Single substitutions in a minibinder against a NifU C-terminal domain-containing protein

The target was the NIF system FeS cluster assembly NifU C-terminal domain-containing protein from a candidate division WOR-3 bacterium.

Target sequence: MQDFKEVISKLVKEFNETRSPECEASVVSVERDSLLVEFTGTAAACSCCFDEHAQDFIYYLKDFTGMDFEITEMKRPTFGKFLVRFERLET

Starting minibinder sequence: GPEKVERPVEGEKEKDGKTHTLTFGSEEKFKEILKNKKIVKILDEFFNSEDRREELKLFMKLMSLVDKYYAGNPYVKEIEFTYKIKN

The predicted pose of the binder on its target:
Amino acid sequence: MQDFKEVISKLVKEFNETRSPECEASVVSVERDSLLVEFTGTAAACSCCFDEHAQDFIYYLKDFTGMDFEITEMKRPTFGKFLVRFERLET
Amino acid sequence: GPEKVERPVEGEKEKDGKTHTLTFGSEEKFKEILKNKKIVKILDEFFNSEDRREELKLFMKLMSLVDKYYAGNPYVKEIEFTYKIKN
Repeated sequence: MQDFKEVISKLVKEFNETRSPECEASVVSVERDSLLVEFTGTAAACSCCFDEHAQDFIYYLKDFTGMDFEITEMKRPTFGKFLVRFERLET
Repeated sequence: GPEKVERPVEGEKEKDGKTHTLTFGSEEKFKEILKNKKIVKILDEFFNSEDRREELKLFMKLMSLVDKYYAGNPYVKEIEFTYKIKN
């Protein structure tokens, strides 16, 4: 679990360096087989094309962890913010 | 008089043994946005969609339209919208 959390931390840093200010990710929780990630930035504020950034996060997850994830929940709690749940696909 | 309690509104469809859910945090505020024909069209497309990726795109379009037409409406700006897929 700690190694996984460290990999996710490095992944998020890389994602943000590449995508800011258009899209920025912040991890809310890391559980056994799911991640809850908060996204902000101009793409989250516009809502248009934000799905592409969320989908790209899945590619970052595969590259850094070797694991396949899918989006199972997307929530807009307020303007300019999305909460996305990524769940690990079973083998 | 009865106290106002915000009730969520939920729409569901079944696909491949999973429930796809769209939830809005307030029934009263949801009724206000349903007066907009473009929003109604997107909701119809969402519930008729057969593809998860298209559902996500339609959810994004929905959020974009809500923000475009109701950005100055504090009622709508604070509504929580949830797209969820569960077993």

The site centred on a target strand running from Glu70 to Arg76. Strand 3 of the 87-residue binder paired with it through backbone hydrogen bonds, while binder helix 3 covered a patch including target Phe50, Met74 and Phe82. None of the binders was made or assayed, and all structures and outcomes were computed. Each substitution was made in the parent sequence, the best binder at that point.

Round 1. Substitution p.Met60Arg replaced a helix 3 methionine that rested against target Phe50, Asp51, Met74 and Phe82. The variant's predicted hold on the target was weaker, and the parent sequence was retained. The arginine formed a salt bridge with target Asp51 and still touched Phe50, but lost Met74 and Phe82. The new charge pair probably did not repay the lost nonpolar packing.

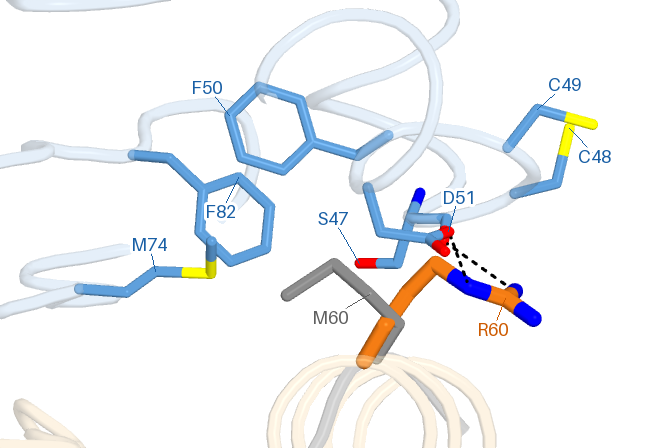
Close-up of p.Met60Arg, with the old side chain in gray, the new one in orange and target residues, including Phe50, Asp51, Met74 and Phe82, in blue. Throughout, dashed lines are the polar contacts of just the one model drawn; the text follows the consensus of the predictions, so the two can differ.

Round 2. Substitution p.Leu34Ala shortened a helix 1 residue with no persistent target contact. Computationally, this binder bound more favorably than the parent sequence and replaced it. Alanine made no lasting contact either, so the interface did not explain the gain.

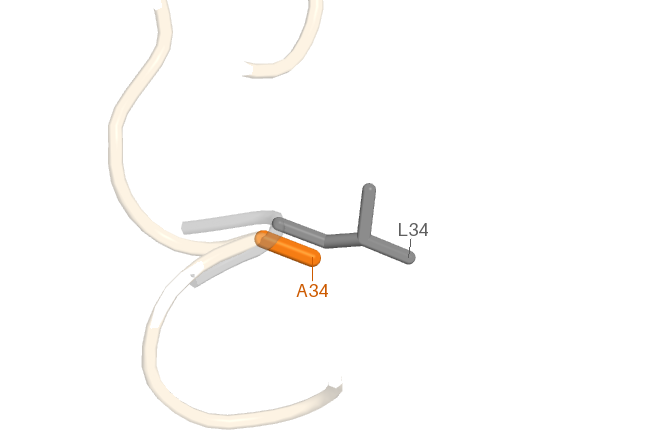
Close-up of p.Leu34Ala, with no target residue near enough to draw.

Round 3. Substitution p.Phe81Glu altered a strand 3 residue that lay against target Arg76 and shared a backbone hydrogen bond with it. The mutant was expected to bind far less avidly than the parent sequence and was dropped. It could not be placed reliably on the target. Although glutamate can pair with arginine, the aromatic ring may have been needed to support the strand.

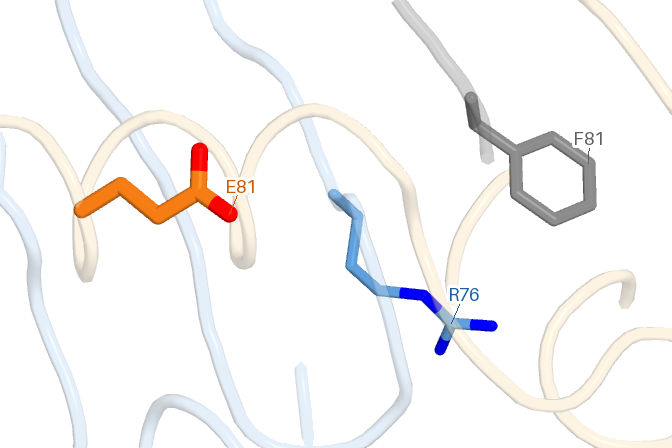
The p.Phe81Glu variant laid onto the parent's pose, beside target Arg76.

Round 4. Substitution p.Glu80Arg reversed the charge of a loop residue touching target Lys75 and Pro77. Benchmarked against the parent sequence, the variant ranked lower for predicted binding and was not kept. The arginine only grazed target Arg76 and Pro77, and packing was lost between binder Leu56 and target Asp51 and between binder Phe81 and target Arg76. A negative charge probably suited this basic stretch better.

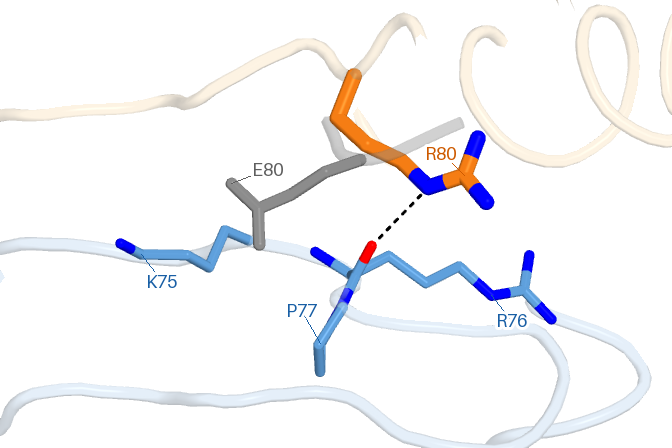
Close-up of p.Glu80Arg with target Lys75, Arg76 and Pro77.

Round 5. Substitution p.Thr82Tyr enlarged a strand 3 residue lying against target Glu73 and Lys75. The variant showed greatly reduced predicted binding and was discarded. Its position on the target was uncertain. The compact, beta-branched threonine may have fitted the paired strands in a way tyrosine could not.

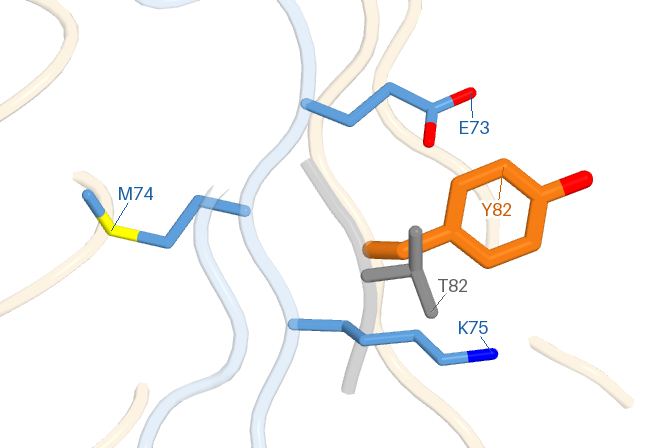
Close-up of p.Thr82Tyr with target Glu73, Met74 and Lys75.

Round 6. Substitution p.Gly72Asp changed a loop glycine that had no stable target contact. Predicted binding improved over the parent sequence, and the substitution was carried forward with p.Leu34Ala. Aspartate did not engage the target, and binder Lys77 and Phe81 lost their packing against target Phe79 and Arg76, respectively. The contacts did not account for the gain, although a less flexible loop might have contributed.

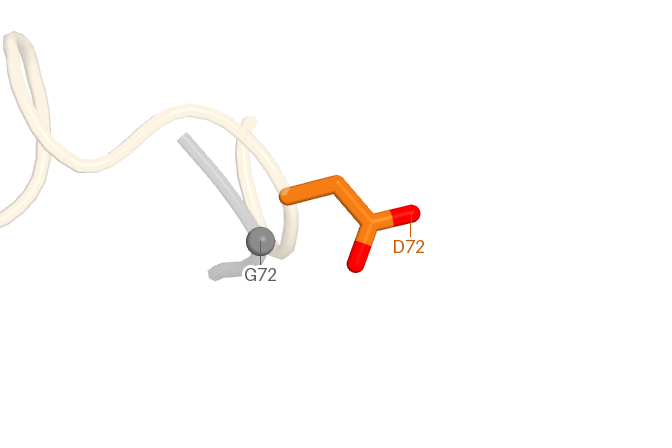
Close-up of p.Gly72Asp, with no target residue in range.

Round 7. Substitution p.Asp67Val replaced a helix 3 aspartate that formed a salt bridge with target Arg76 and touched Phe79. The modelled hold on the target was much weaker, and the parent sequence stood. No dependable bound arrangement emerged. Loss of the charge pair was a likely cause, perhaps compounded by valine's low helix propensity.

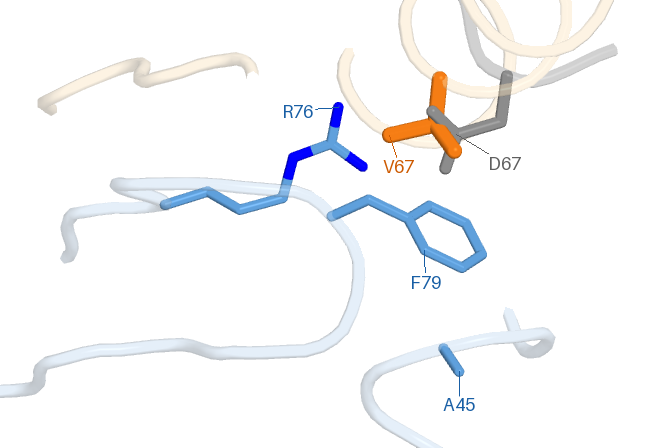
The p.Asp67Val variant laid onto the parent's pose, with target Ala45, Arg76 and Phe79.

Round 8. Substitution p.Arg7Leu removed the charge from a loop position without sustained target contact. Computationally, the binder bound far less favorably than the parent sequence and was set aside. Leucine likewise found no partner on the target, leaving the loss unexplained by contacts.

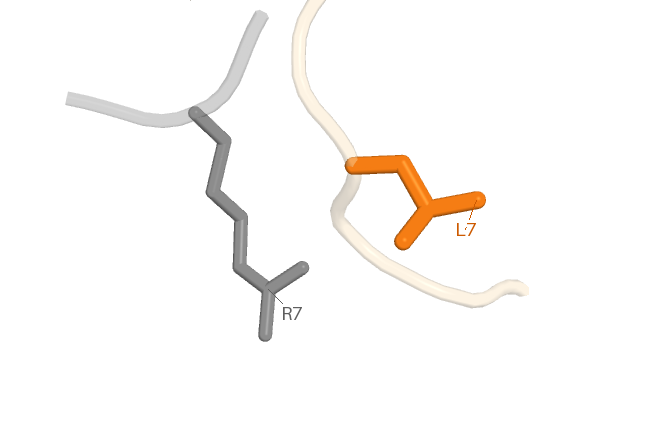
Close-up of p.Arg7Leu, with the parent laid onto the variant's pose and no target residue in range.

Round 9. Substitution p.Lys77Ser shortened a helix 4 residue that only brushed target Thr78 and Phe79. The mutant was expected to bind much less avidly than the parent sequence and was not kept. Serine made marginal contact with target Arg76 and Phe79, while binder Glu80 lost its packing against target Lys75 and Pro77. The lysine may have helped position the segment leading into strand 3.

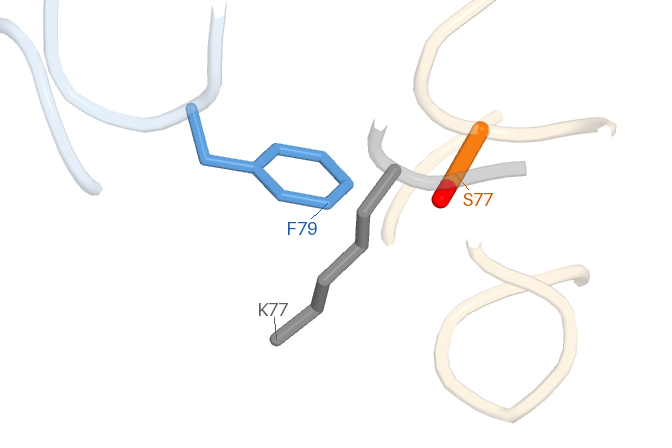
Close-up of p.Lys77Ser with target Phe79.

Round 10. Substitution p.Ile85Met changed a strand 3 residue whose backbone was hydrogen-bonded to that of target Thr72. Against the parent sequence, the variant ranked far lower for predicted binding and was dropped. The hydrogen bond persisted and binder Lys77 regained packing against target Phe79, so the contacts offered no explanation. Isoleucine's stronger preference for strands may have mattered.

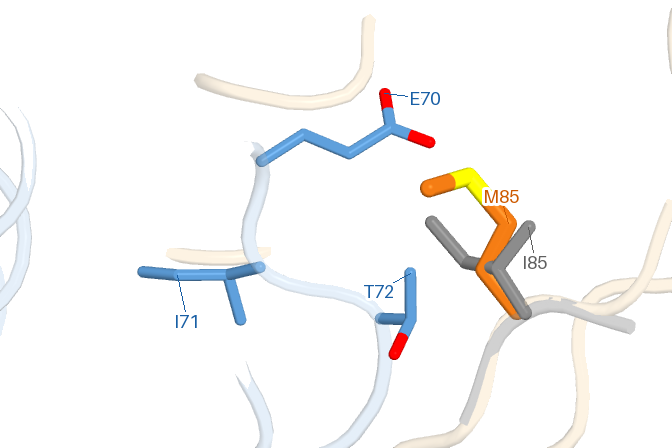
Close-up of p.Ile85Met with target Glu70, Ile71 and Thr72.

Round 11. Substitution p.Glu80Thr neutralized the loop residue that rested on target Lys75 and Pro77. The variant showed reduced predicted binding, and the parent sequence was retained. Threonine kept both contacts. Together with round 4, this suggested that the negative charge contributed beyond packing alone.

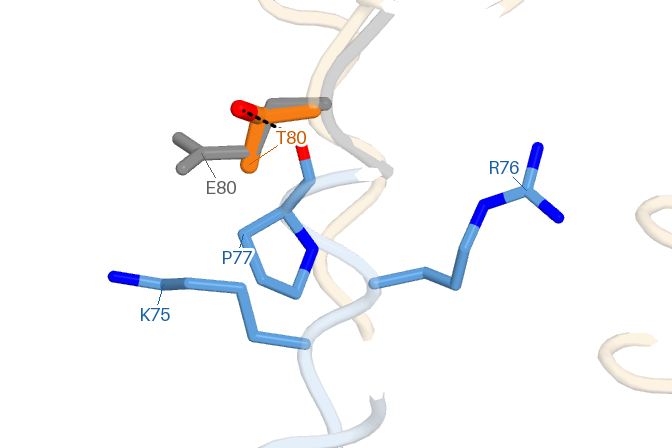
Close-up of p.Glu80Thr with target Lys75, Arg76 and Pro77.

Round 12. Substitution p.Thr82Ser removed a methyl group from the strand 3 residue touching target Glu73 and Lys75. Computed binding deteriorated sharply versus the parent sequence, which was kept. Serine retained only the contact with target Lys75. Binder Lys57 also lost a salt bridge to target Asp51, and binder Glu80 its packing against target Lys75 and Pro77. With both larger and smaller replacements disfavored, threonine's branched shape appeared important.

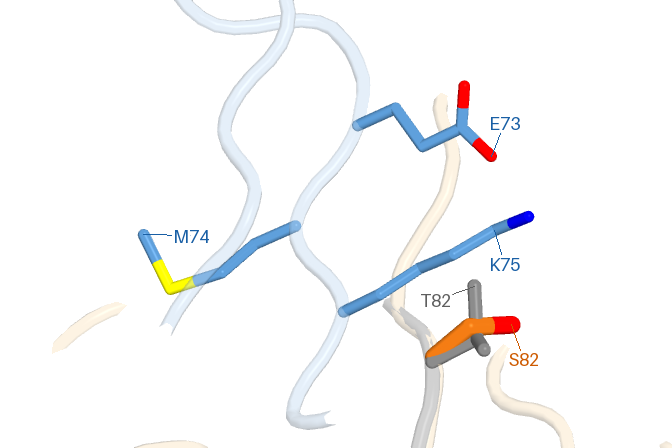
Close-up of p.Thr82Ser with target Glu73, Met74 and Lys75.

Round 13. Substitution p.Met63Phe replaced a helix 3 methionine lying against target Arg76 and Phe82. The predicted hold on the target was essentially unchanged, and the parent sequence stood. Phenylalanine kept both contacts, suggesting that either large nonpolar side chain sufficed. Binder Lys57 and Glu80 lost the same contacts as in round 12, so those losses alone probably did not explain that earlier decline.

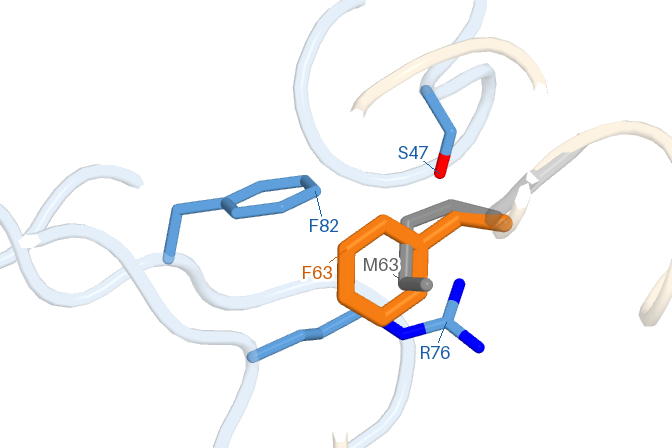
Close-up of p.Met63Phe with target Ser47, Arg76 and Phe82.

Round 14. Substitution p.Ile79Phe enlarged a loop residue in light contact with target Arg76 and Pro77. Computationally, the binder bound less favorably than the parent sequence and was not kept. Phenylalanine had no lasting target contact. Binder Phe81 lost its backbone bond to target Arg76, and binder Glu80 and Thr82 lost packing against target Pro77 and Glu73, respectively. The ring may have disturbed the strand pairing, outweighing a new hydrogen bond from binder Arg53 to target Tyr59 and new packing of binder Tyr83 against target Met74.

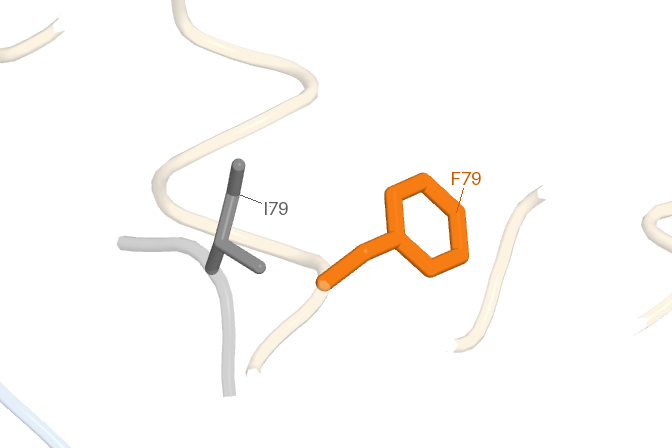
Close-up of p.Ile79Phe, with no target residue near enough to draw.

Round 15. Substitution p.Gly11Leu added a side chain at a strand 1 position with no regular target contact. The mutant was expected to bind more avidly and became the parent sequence. Leucine did not engage the target, but binder Phe81 regained its packing against target Arg76. Replacing a flexible glycine may have steadied the binder's sheet.

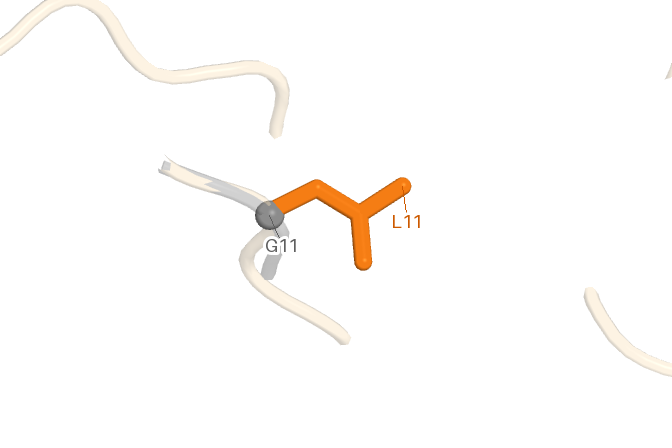
Close-up of p.Gly11Leu, with no target residue in range.

Round 16. Substitution p.Asn36Asp added a negative charge at a loop position without persistent target contact. Compared with the parent sequence, the variant ranked lower for predicted binding and was dropped. Aspartate made no stable contact either, and the interface gave no reason for the decline.

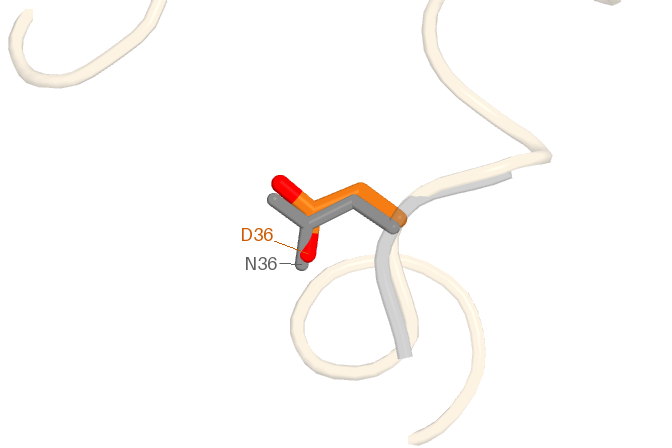
Close-up of p.Asn36Asp, with no target residue near enough to draw.

Round 17. Substitution p.Asn48Lys added a positive charge at a helix 2 position lacking sustained target contact. The variant showed roughly unchanged predicted binding and was not carried forward. Lysine did not engage the target, and a hydrogen bond gained between binder Glu78 and target Thr78 brought no evident benefit.

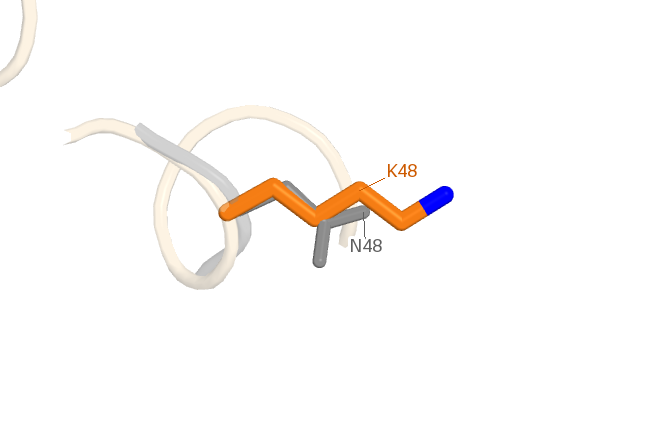
Close-up of p.Asn48Lys, with no target residue in range.

The best design carried p.Gly11Leu, p.Leu34Ala and p.Gly72Asp. It was predicted to bind far better than the starting design, and its interface was modelled with confidence.

Final sequence: GPEKVERPVELEKEKDGKTHTLTFGSEEKFKEIAKNKKIVKILDEFFNSEDRREELKLFMKLMSLVDKYYADNPYVKEIEFTYKIKN

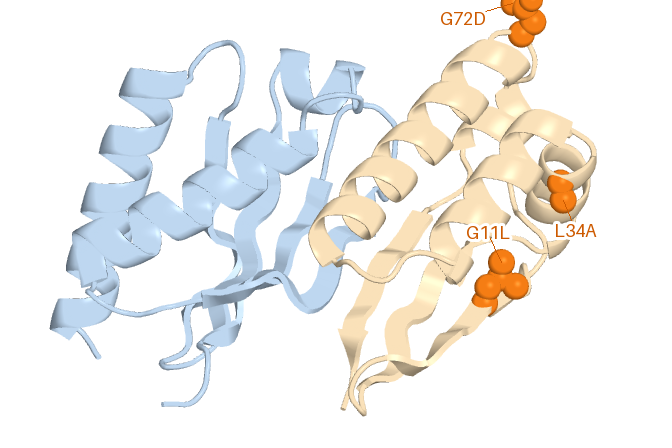
The final complex, with the target in pale blue, the binder in pale orange and the side chains that differ from the start as orange spheres.

Against this target, the predictions favored a paired strand supported by a helix. Binder Phe81, Tyr83 and Ile85 formed backbone hydrogen bonds with target Arg76, Met74 and Thr72, respectively. Among the side chains tried along this binder segment, the preferred ones were acidic at 80, aromatic at 81, and beta-branched at 79, 82 and 85. On helix 3, the predictions favored nonpolar Met60 over target Phe50, Met74 and Phe82, methionine or phenylalanine at binder position 63, and binder Asp67 opposite target Arg76. Salt bridges from binder Lys18 and Arg52 to target Glu70, and from binder Lys57 to target Asp51 and Glu52, were also present, but these positions were never varied.

The predictions argued against putting charge at binder positions 60 or 81, removing the acids at 67 or 80, resizing Thr82 or shortening Lys77. All the predicted gains arose at positions without steady target contact, possibly through effects on the binder's fold, although p.Arg7Leu and p.Asn36Asp showed that substitutions at such positions could also lower predicted binding.